Researcher: The target is a DUF4168 domain-containing protein from Bacteroidota.

Target sequence: MKKNISLLLLALICMTALQAQESMAEQQARLDSSQRVLMKDSLQMTDAQVDTVFAIRNRHWEAIAAVRANSTITVAQQQEQFEMLKQETYAAMRTALGTTLFDRYTQLISSRAQRRNNANAAAPLTGANN

Starting binder: SKERLQALKDELQALQRDINSYMEKNGVGFDDLLVQGASEFSSDYENNPVPRFAIEKIDAYFDVADQIKDLEASL

Co-folded model of the target and the binder:
Amino acid sequence: MKKNISLLLLALICMTALQAQESMAEQQARLDSSQRVLMKDSLQMTDAQVDTVFAIRNRHWEAIAAVRANSTITVAQQQEQFEMLKQETYAAMRTALGTTLFDRYTQLISSRAQRRNNANAAAPLTGANN
Amino acid sequence: SKERLQALKDELQALQRDINSYMEKNGVGFDDLLVQGASEFSSDYENNPVPRFAIEKIDAYFDVADQIKDLEASL
């Protein structure tokens, strides 16, 4: 009887480890799919606009990673390149979406950052809805 | 509609499970994942140790939660 309980605990631990080994690529694919739906539903983007937004986002993060990996530049040069990449990405998004949709997209991005900051800064002890 | 609301609730559960799995695998708390700073347009990444993937999961979680709240208020 006790040996059977130990085998069940071992199996549960193995299942948890297997689930924790589920690839980040699979999780990223599900995240991208759900984010595409949200962009269409929340921002009323067309499929083509969503595709373009994702392409610009992915290019931006690849460029950030390349600057981060560049050991031949100073920290100050790195920060300058990040700021240039930010401005280039904003310009590409504005061109792809037009002014009105671009403003709504940047509002979404800003609210995401604010929600992270608000949740991190203090416990939401009041339960107030904002 | 009710079908869209259920799909959002299912997605919220999937996001919550993914975030919980990440916290368990990496030995971090939820507060560690809420590190401020990086939006996808931020240039202040140098002081932000949280990987892009974790930040995107947290942002998606809050986005879906807000959509559920808005849809329920409209029903």

Modeller: All structures and binding outcomes here are computed predictions, with no measurements behind them.

Researcher: What does the first trial, L15->I/V35->I/F41->Y, do to the binder?

Modeller: The predicted effect is negative. These substitutions touch the binder's first helix and loop, but neither version docks convincingly, so contacts cannot explain the result. The starting design remains the incumbent.

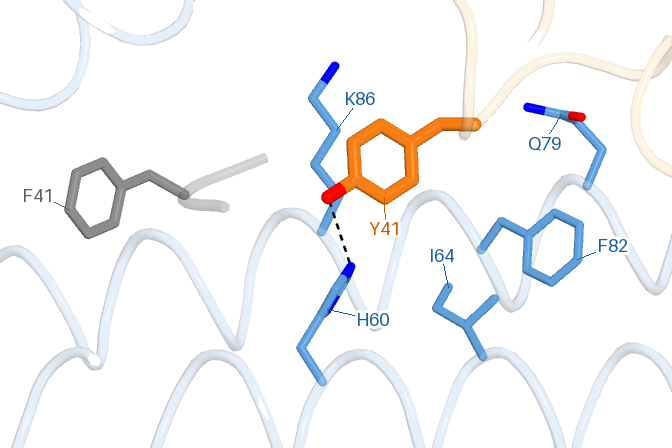
F41->Y overlaid near target H60, I64 and F82, with the old side chain gray, the new orange and target residues blue. The close-ups each come from a single predicted structure, whose polar contacts are dashed; some don't hold up in repeat predictions, and the text doesn't count them.

Researcher: And D44->L/E46->S/N47->P in the loop?

Modeller: That gives a better predicted binder, which becomes the incumbent. A credible pose emerges: L44 rests against the target's W61 and I64, the backbones of L44 and S46 hydrogen-bond to its R68, and P47 grazes that arginine. Leucine plausibly suits this hydrophobic patch better than aspartate, though the three substitutions share the credit.

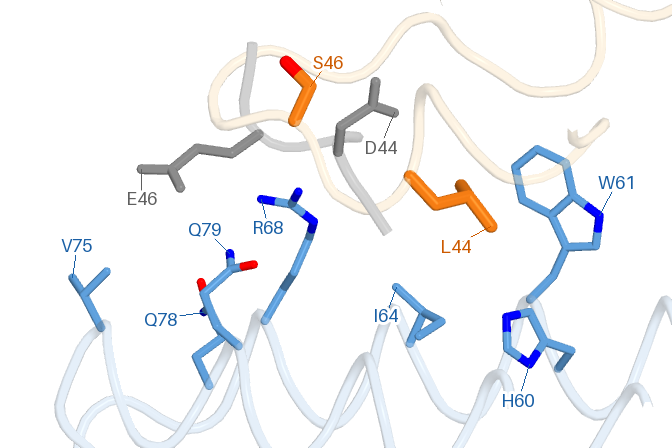
D44->L/E46->S near target W61, I64 and R68.

Researcher: What about A38->G/E56->Q/K57->L?

Modeller: It is predicted to be neutral, so the incumbent stays. In the second helix, Q56 avoids glutamate's repulsion from target D32 but gives up a salt bridge to target R57. L57 trades a hydrogen bond to target Q27 for packing on L31, and loop position 38 remains marginal. Gains and losses may cancel.

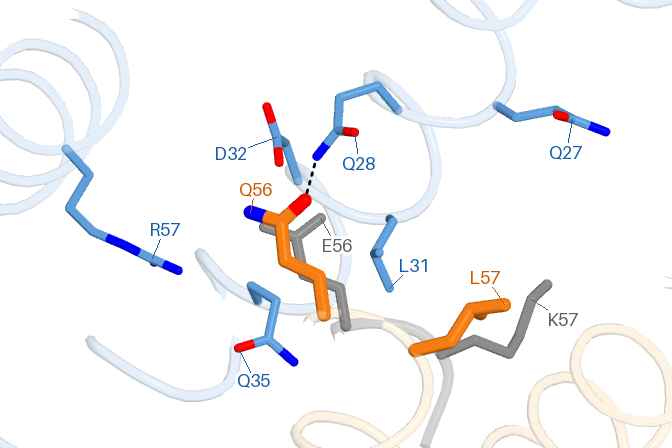
E56->Q/K57->L near target Q27, L31, D32 and R57.

Researcher: How does F53->W/E56->R fare?

Modeller: It is predicted to be strongly deleterious, and no reliable pose remains. Binder F53 lay against target Q27, Q28 and L31, where tryptophan may be too bulky. Arginine at 56 would also put a positive charge beside target R57.

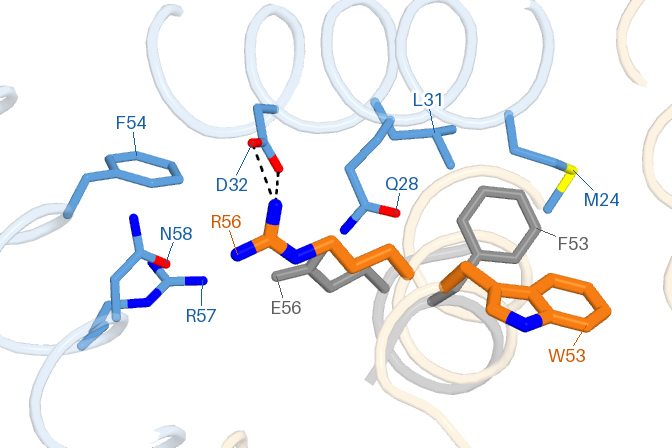
F53->W/E56->R near target Q28, L31 and R57.

Researcher: And S39->L/Y45->D?

Modeller: This is a far poorer predicted binder, with its placement now uncertain. In the loop, S39 hydrogen-bonded to target Y90, while Y45 bonded to target H60 and covered I64, F82 and K86. Leucine lacks serine's hydroxyl, and aspartate cannot replace the ring's broad surface.

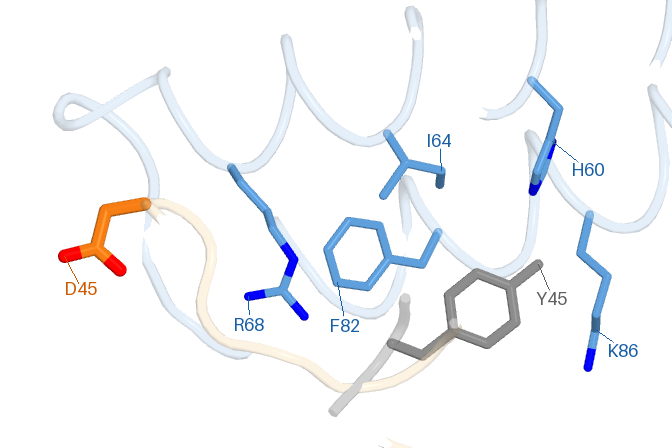
Y45->D overlaid on the earlier pose near target H60, I64 and F82.

Researcher: What happens with F41->L/D66->R?

Modeller: The predicted effect is strongly negative, and the model cannot settle on a pose. Binder F41 sat among target R57, H60, W61, T89, Y90 and M93, a pocket leucine may underfill. In the second helix, D66 paired with target R115, which arginine should repel.

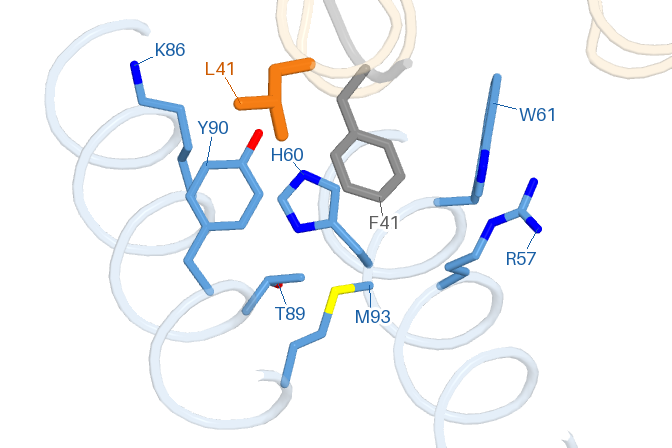
F41->L overlaid on the earlier pose near target H60, W61 and Y90.

Researcher: Next is L34->K/I55->D.

Modeller: That is predicted to be highly beneficial, making it the incumbent. Binder I55, in the second helix, only brushed target W61 and R116, whereas D55 holds R116 by a salt bridge and a backbone hydrogen bond. Loop position 34 leaves target R116 and N120 to contact N117 and the A119 backbone. The first helix also gains contacts, including R4 with target D41. The new charge pairing is a plausible contributor, but it is not isolated.

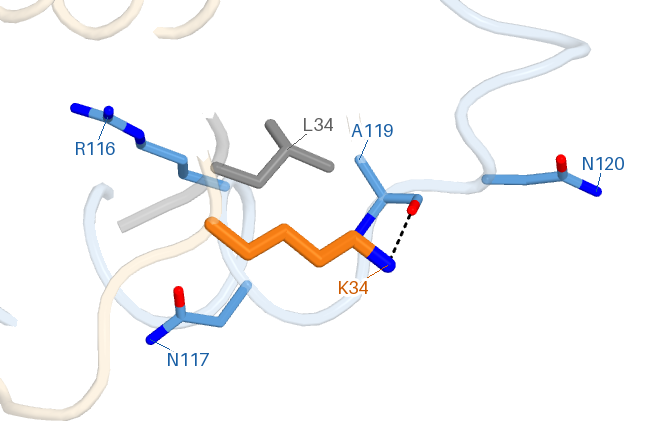
L34->K near target R116, N117, A119 and N120.

Researcher: What about F30->W/A60->M?

Modeller: The predicted effect is positive, and this takes over as incumbent. In the loop, W30 keeps phenylalanine's contacts with target A119, A121 and L125, adds R116 and N120, and hydrogen-bonds to the A119 backbone. In the second helix, M60 reaches across target L31, S34, Q35 and L38, where alanine made scant contact. Both probably fill spare space.

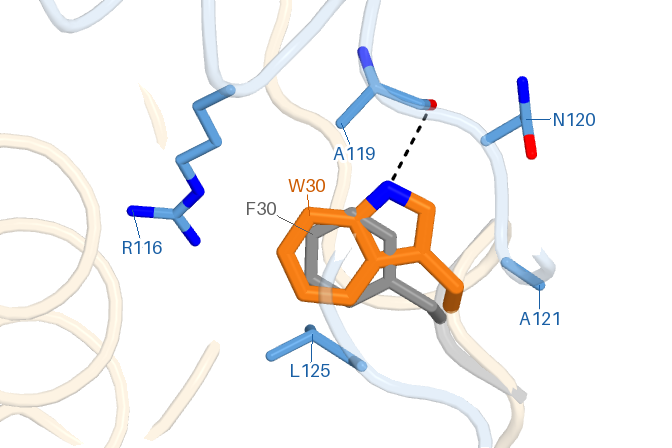
F30->W near target A119, N120 and L125.

Researcher: And E56->Q/F62->Y?

Modeller: It is a much poorer predicted binder. Q56 exchanges the salt bridge with target R57 for contacts with Q28 and L31. Nearby, Y62 stays on target R115 and R116 and gains R112, but loses A119, as does binder W30. Since E56->Q appeared in a neutral trial, the added hydroxyl is suspect, although the background has changed.

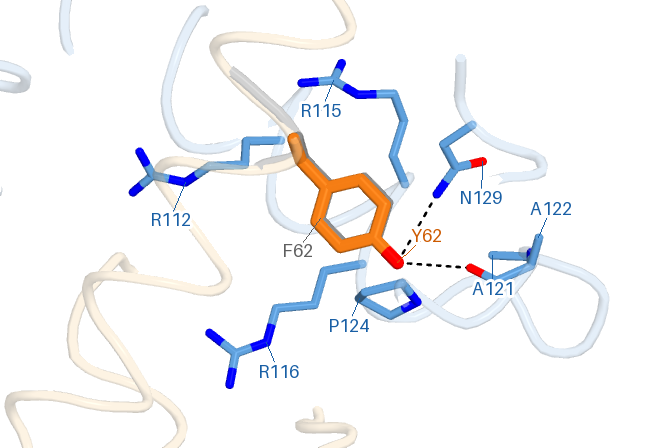
F62->Y near target R112, R115 and R116.

Researcher: How about Y45->L/I58->P?

Modeller: The pair is predicted to be severely deleterious, leaving no dependable pose. Leucine removes Y45's ring and its hydrogen bond to target H60. Binder I58 leaned on target R116, and proline there probably disrupts the second helix.

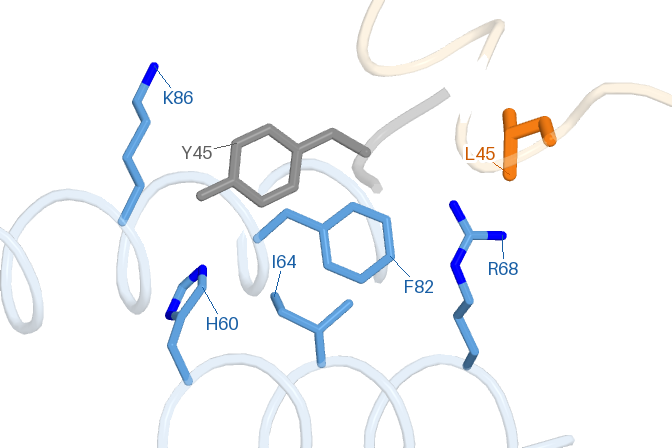
Y45->L overlaid on the earlier pose near target H60, F82 and K86.

Researcher: What does K57->L/M60->Q do?

Modeller: It yields a better predicted binder, the new incumbent. L57 gives up lysine's hydrogen bond to target Q27, but packs against L31 and removes a positive charge near target R30. Q60 retains most of methionine's packing and hydrogen-bonds to both the side chain and backbone of target S34. This partly polar surface seems to suit an amide, though neither substitution stands alone.

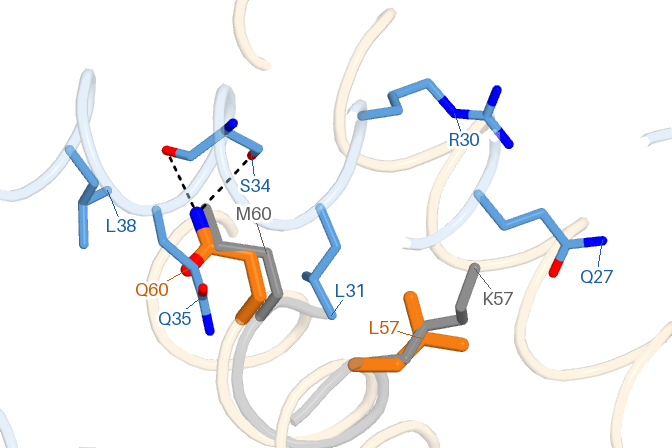
K57->L/M60->Q near target R30, L31 and S34.

Researcher: And E11->M/Q16->H/K34->L?

Modeller: The predicted effect is heavily negative. The first helix loses two hydrogen bonds, from E11 to target S34 and from Q16 to the target's P124 backbone. L34 touches target A119 and N120 where lysine no longer had a stable contact, but its neighbors L33 and V35 let go of target R116. The extra hydrophobic contact apparently cannot compensate.

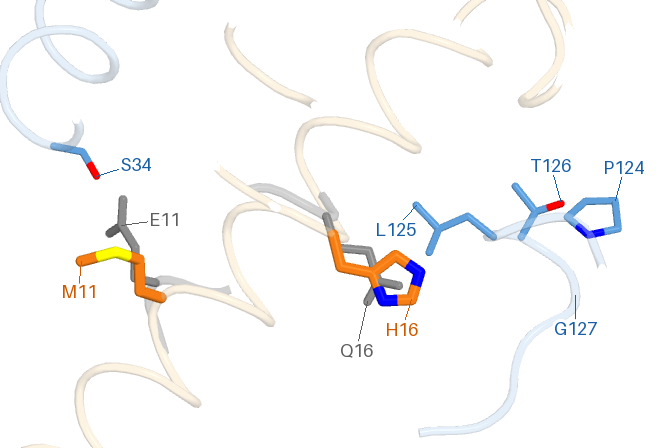
E11->M/Q16->H near target S34, P124 and L125.

Researcher: What about L33->I/L44->A/P47->M?

Modeller: This is a poorer predicted binder. The pose moves, I33 loses the backbone bond to target R116, and A44 leaves target W61, I64 and R68. M47 reaches target F82, but that seems insufficient to replace these loop contacts.

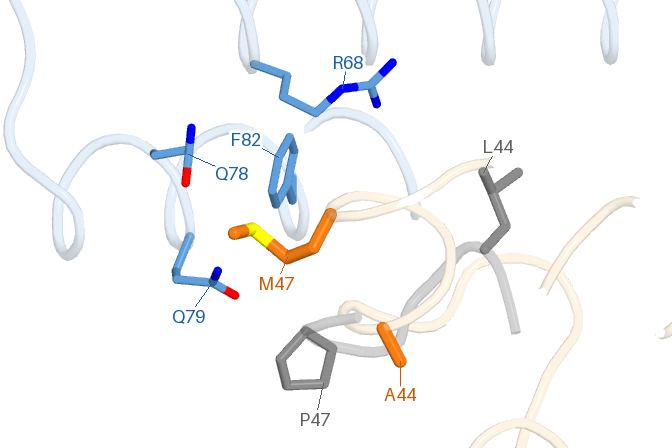
L44->A/P47->M near target R68 and F82, with the old binder overlaid on the new pose.

Researcher: How does D18->S/Y45->L fare?

Modeller: It is predicted to be very deleterious, with no trustworthy docking. Serine cannot maintain the salt bridge from the first helix to target R30, and leucine again removes the loop's tyrosine. Either loss could be responsible.

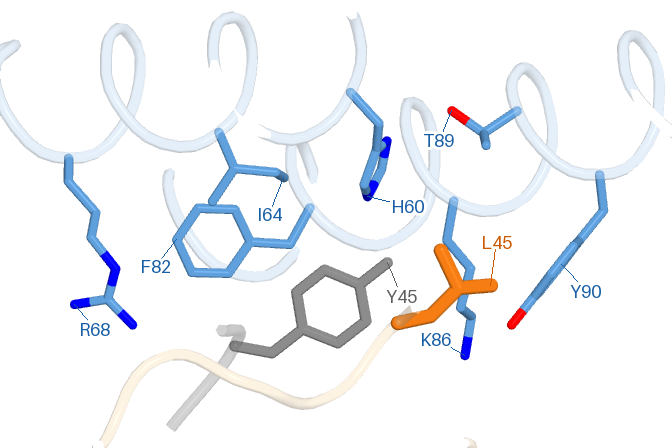
Y45->L overlaid on the earlier pose near target H60, I64 and F82.

Researcher: And Y45->L/E56->Q?

Modeller: Again the predicted effect is strongly negative. The binder shifts, and L45 keeps only target K86, losing H60, I64, R68 and F82. Q56 forms more hydrogen bonds but lacks the salt bridge to target R57. Every replacement of Y45 so far accompanies a large predicted loss, suggesting it is an anchor, though each had a partner substitution.

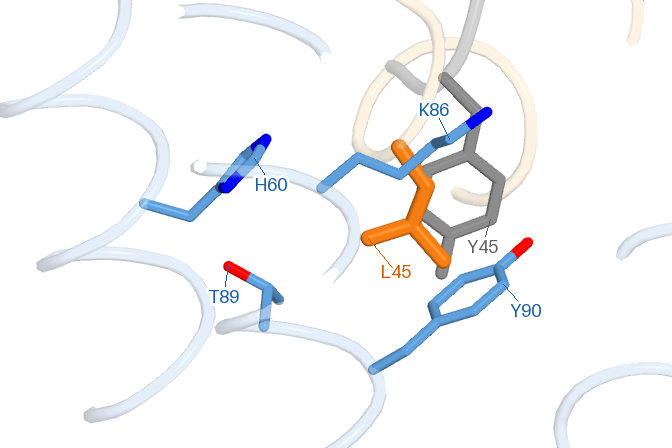
Y45->L near target H60 and K86, with the old binder overlaid on the new pose.

Researcher: What happens with W30->F/Q60->E?

Modeller: The result is a much poorer predicted binder. F30 has no ring NH to bond with the target's A119 backbone, and it loses L125. E60 keeps one hydrogen bond to target S34 but loses the one to its backbone. Both substitutions remove a hydrogen-bond donor, which may explain the drop.

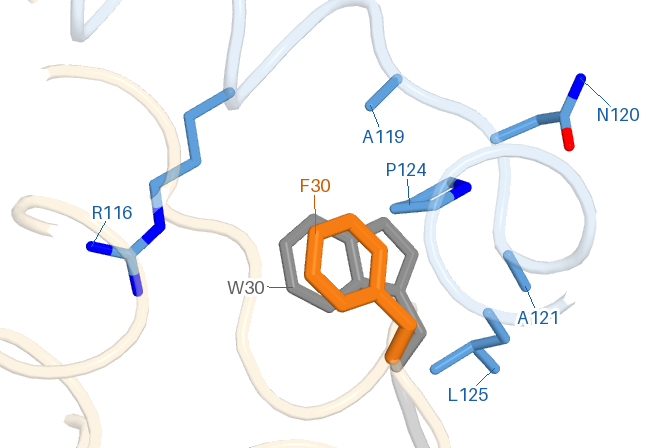
W30->F near target A119, N120 and L125.

Researcher: And R4->L/F41->S?

Modeller: That is predicted to be strongly deleterious. L4 cannot form arginine's salt bridge with target D41. In a displaced pose, S41 merely skims target I109, abandoning phenylalanine's contacts with R57, H60, T89 and Y90. Serine is probably too small for that pocket.

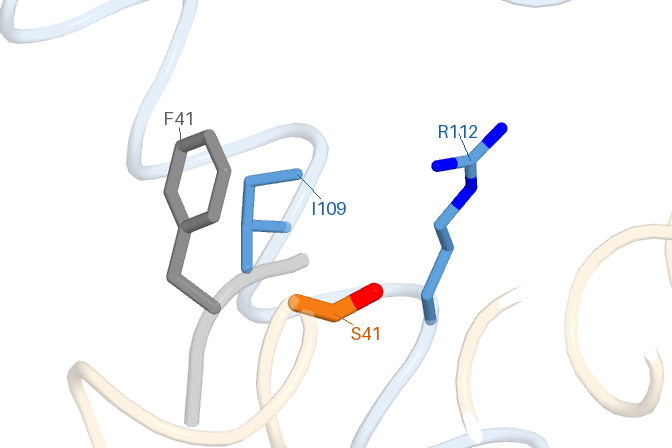
F41->S near target I109 and R112, with the old binder overlaid on the new pose.

Researcher: Which design is best overall?

Modeller: The incumbent from the K57->L/M60->Q trial, a far better predicted binder than the start, with a confidently modelled interface. It carries F30->W/L34->K/D44->L/E46->S/N47->P/I55->D/K57->L/A60->Q.

Final sequence: SKERLQALKDELQALQRDINSYMEKNGVGWDDLKVQGASEFSSLYSPNPVPRFADELIDQYFDVADQIKDLEASL

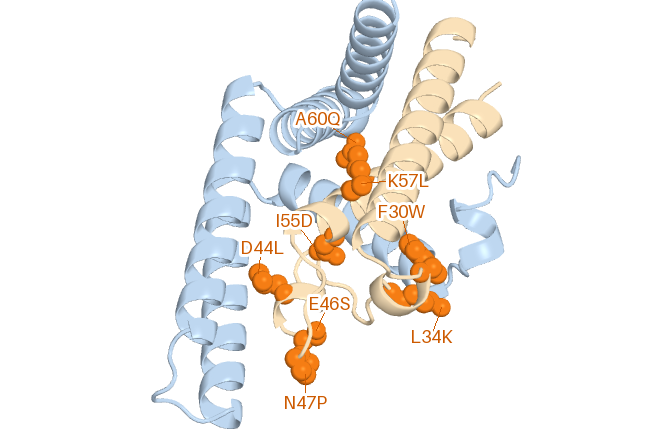
The final complex, with the target pale blue, the binder pale orange and side chains differing from the start as orange spheres.

Researcher: So what does this target want from a binder?

Modeller: Inferring from grouped substitutions, the predictions favor a hydrophobic binder loop: F41 and Y45 on either side of target H60, L44 on target W61 and I64, and W30 against target A119 and L125.

In the second helix, they favor nonpolar F53 and L57 on target L31, F62 near target R115, and Q60's amide at target S34. Acidic binder residues 55, 56, 59, 63 and 66 meet the target's arginines 57, 112, 115 and 116. In the first helix, R4 and D18 pair with target D41 and R30, while E11 and Q16 supply hydrogen bonds.

The predictions argue against shrinking the loop anchors, enlarging F53 or F62, removing hydrogen-bond donors at 30 and 60, putting proline within the second helix, or facing the target's arginines with positive charges.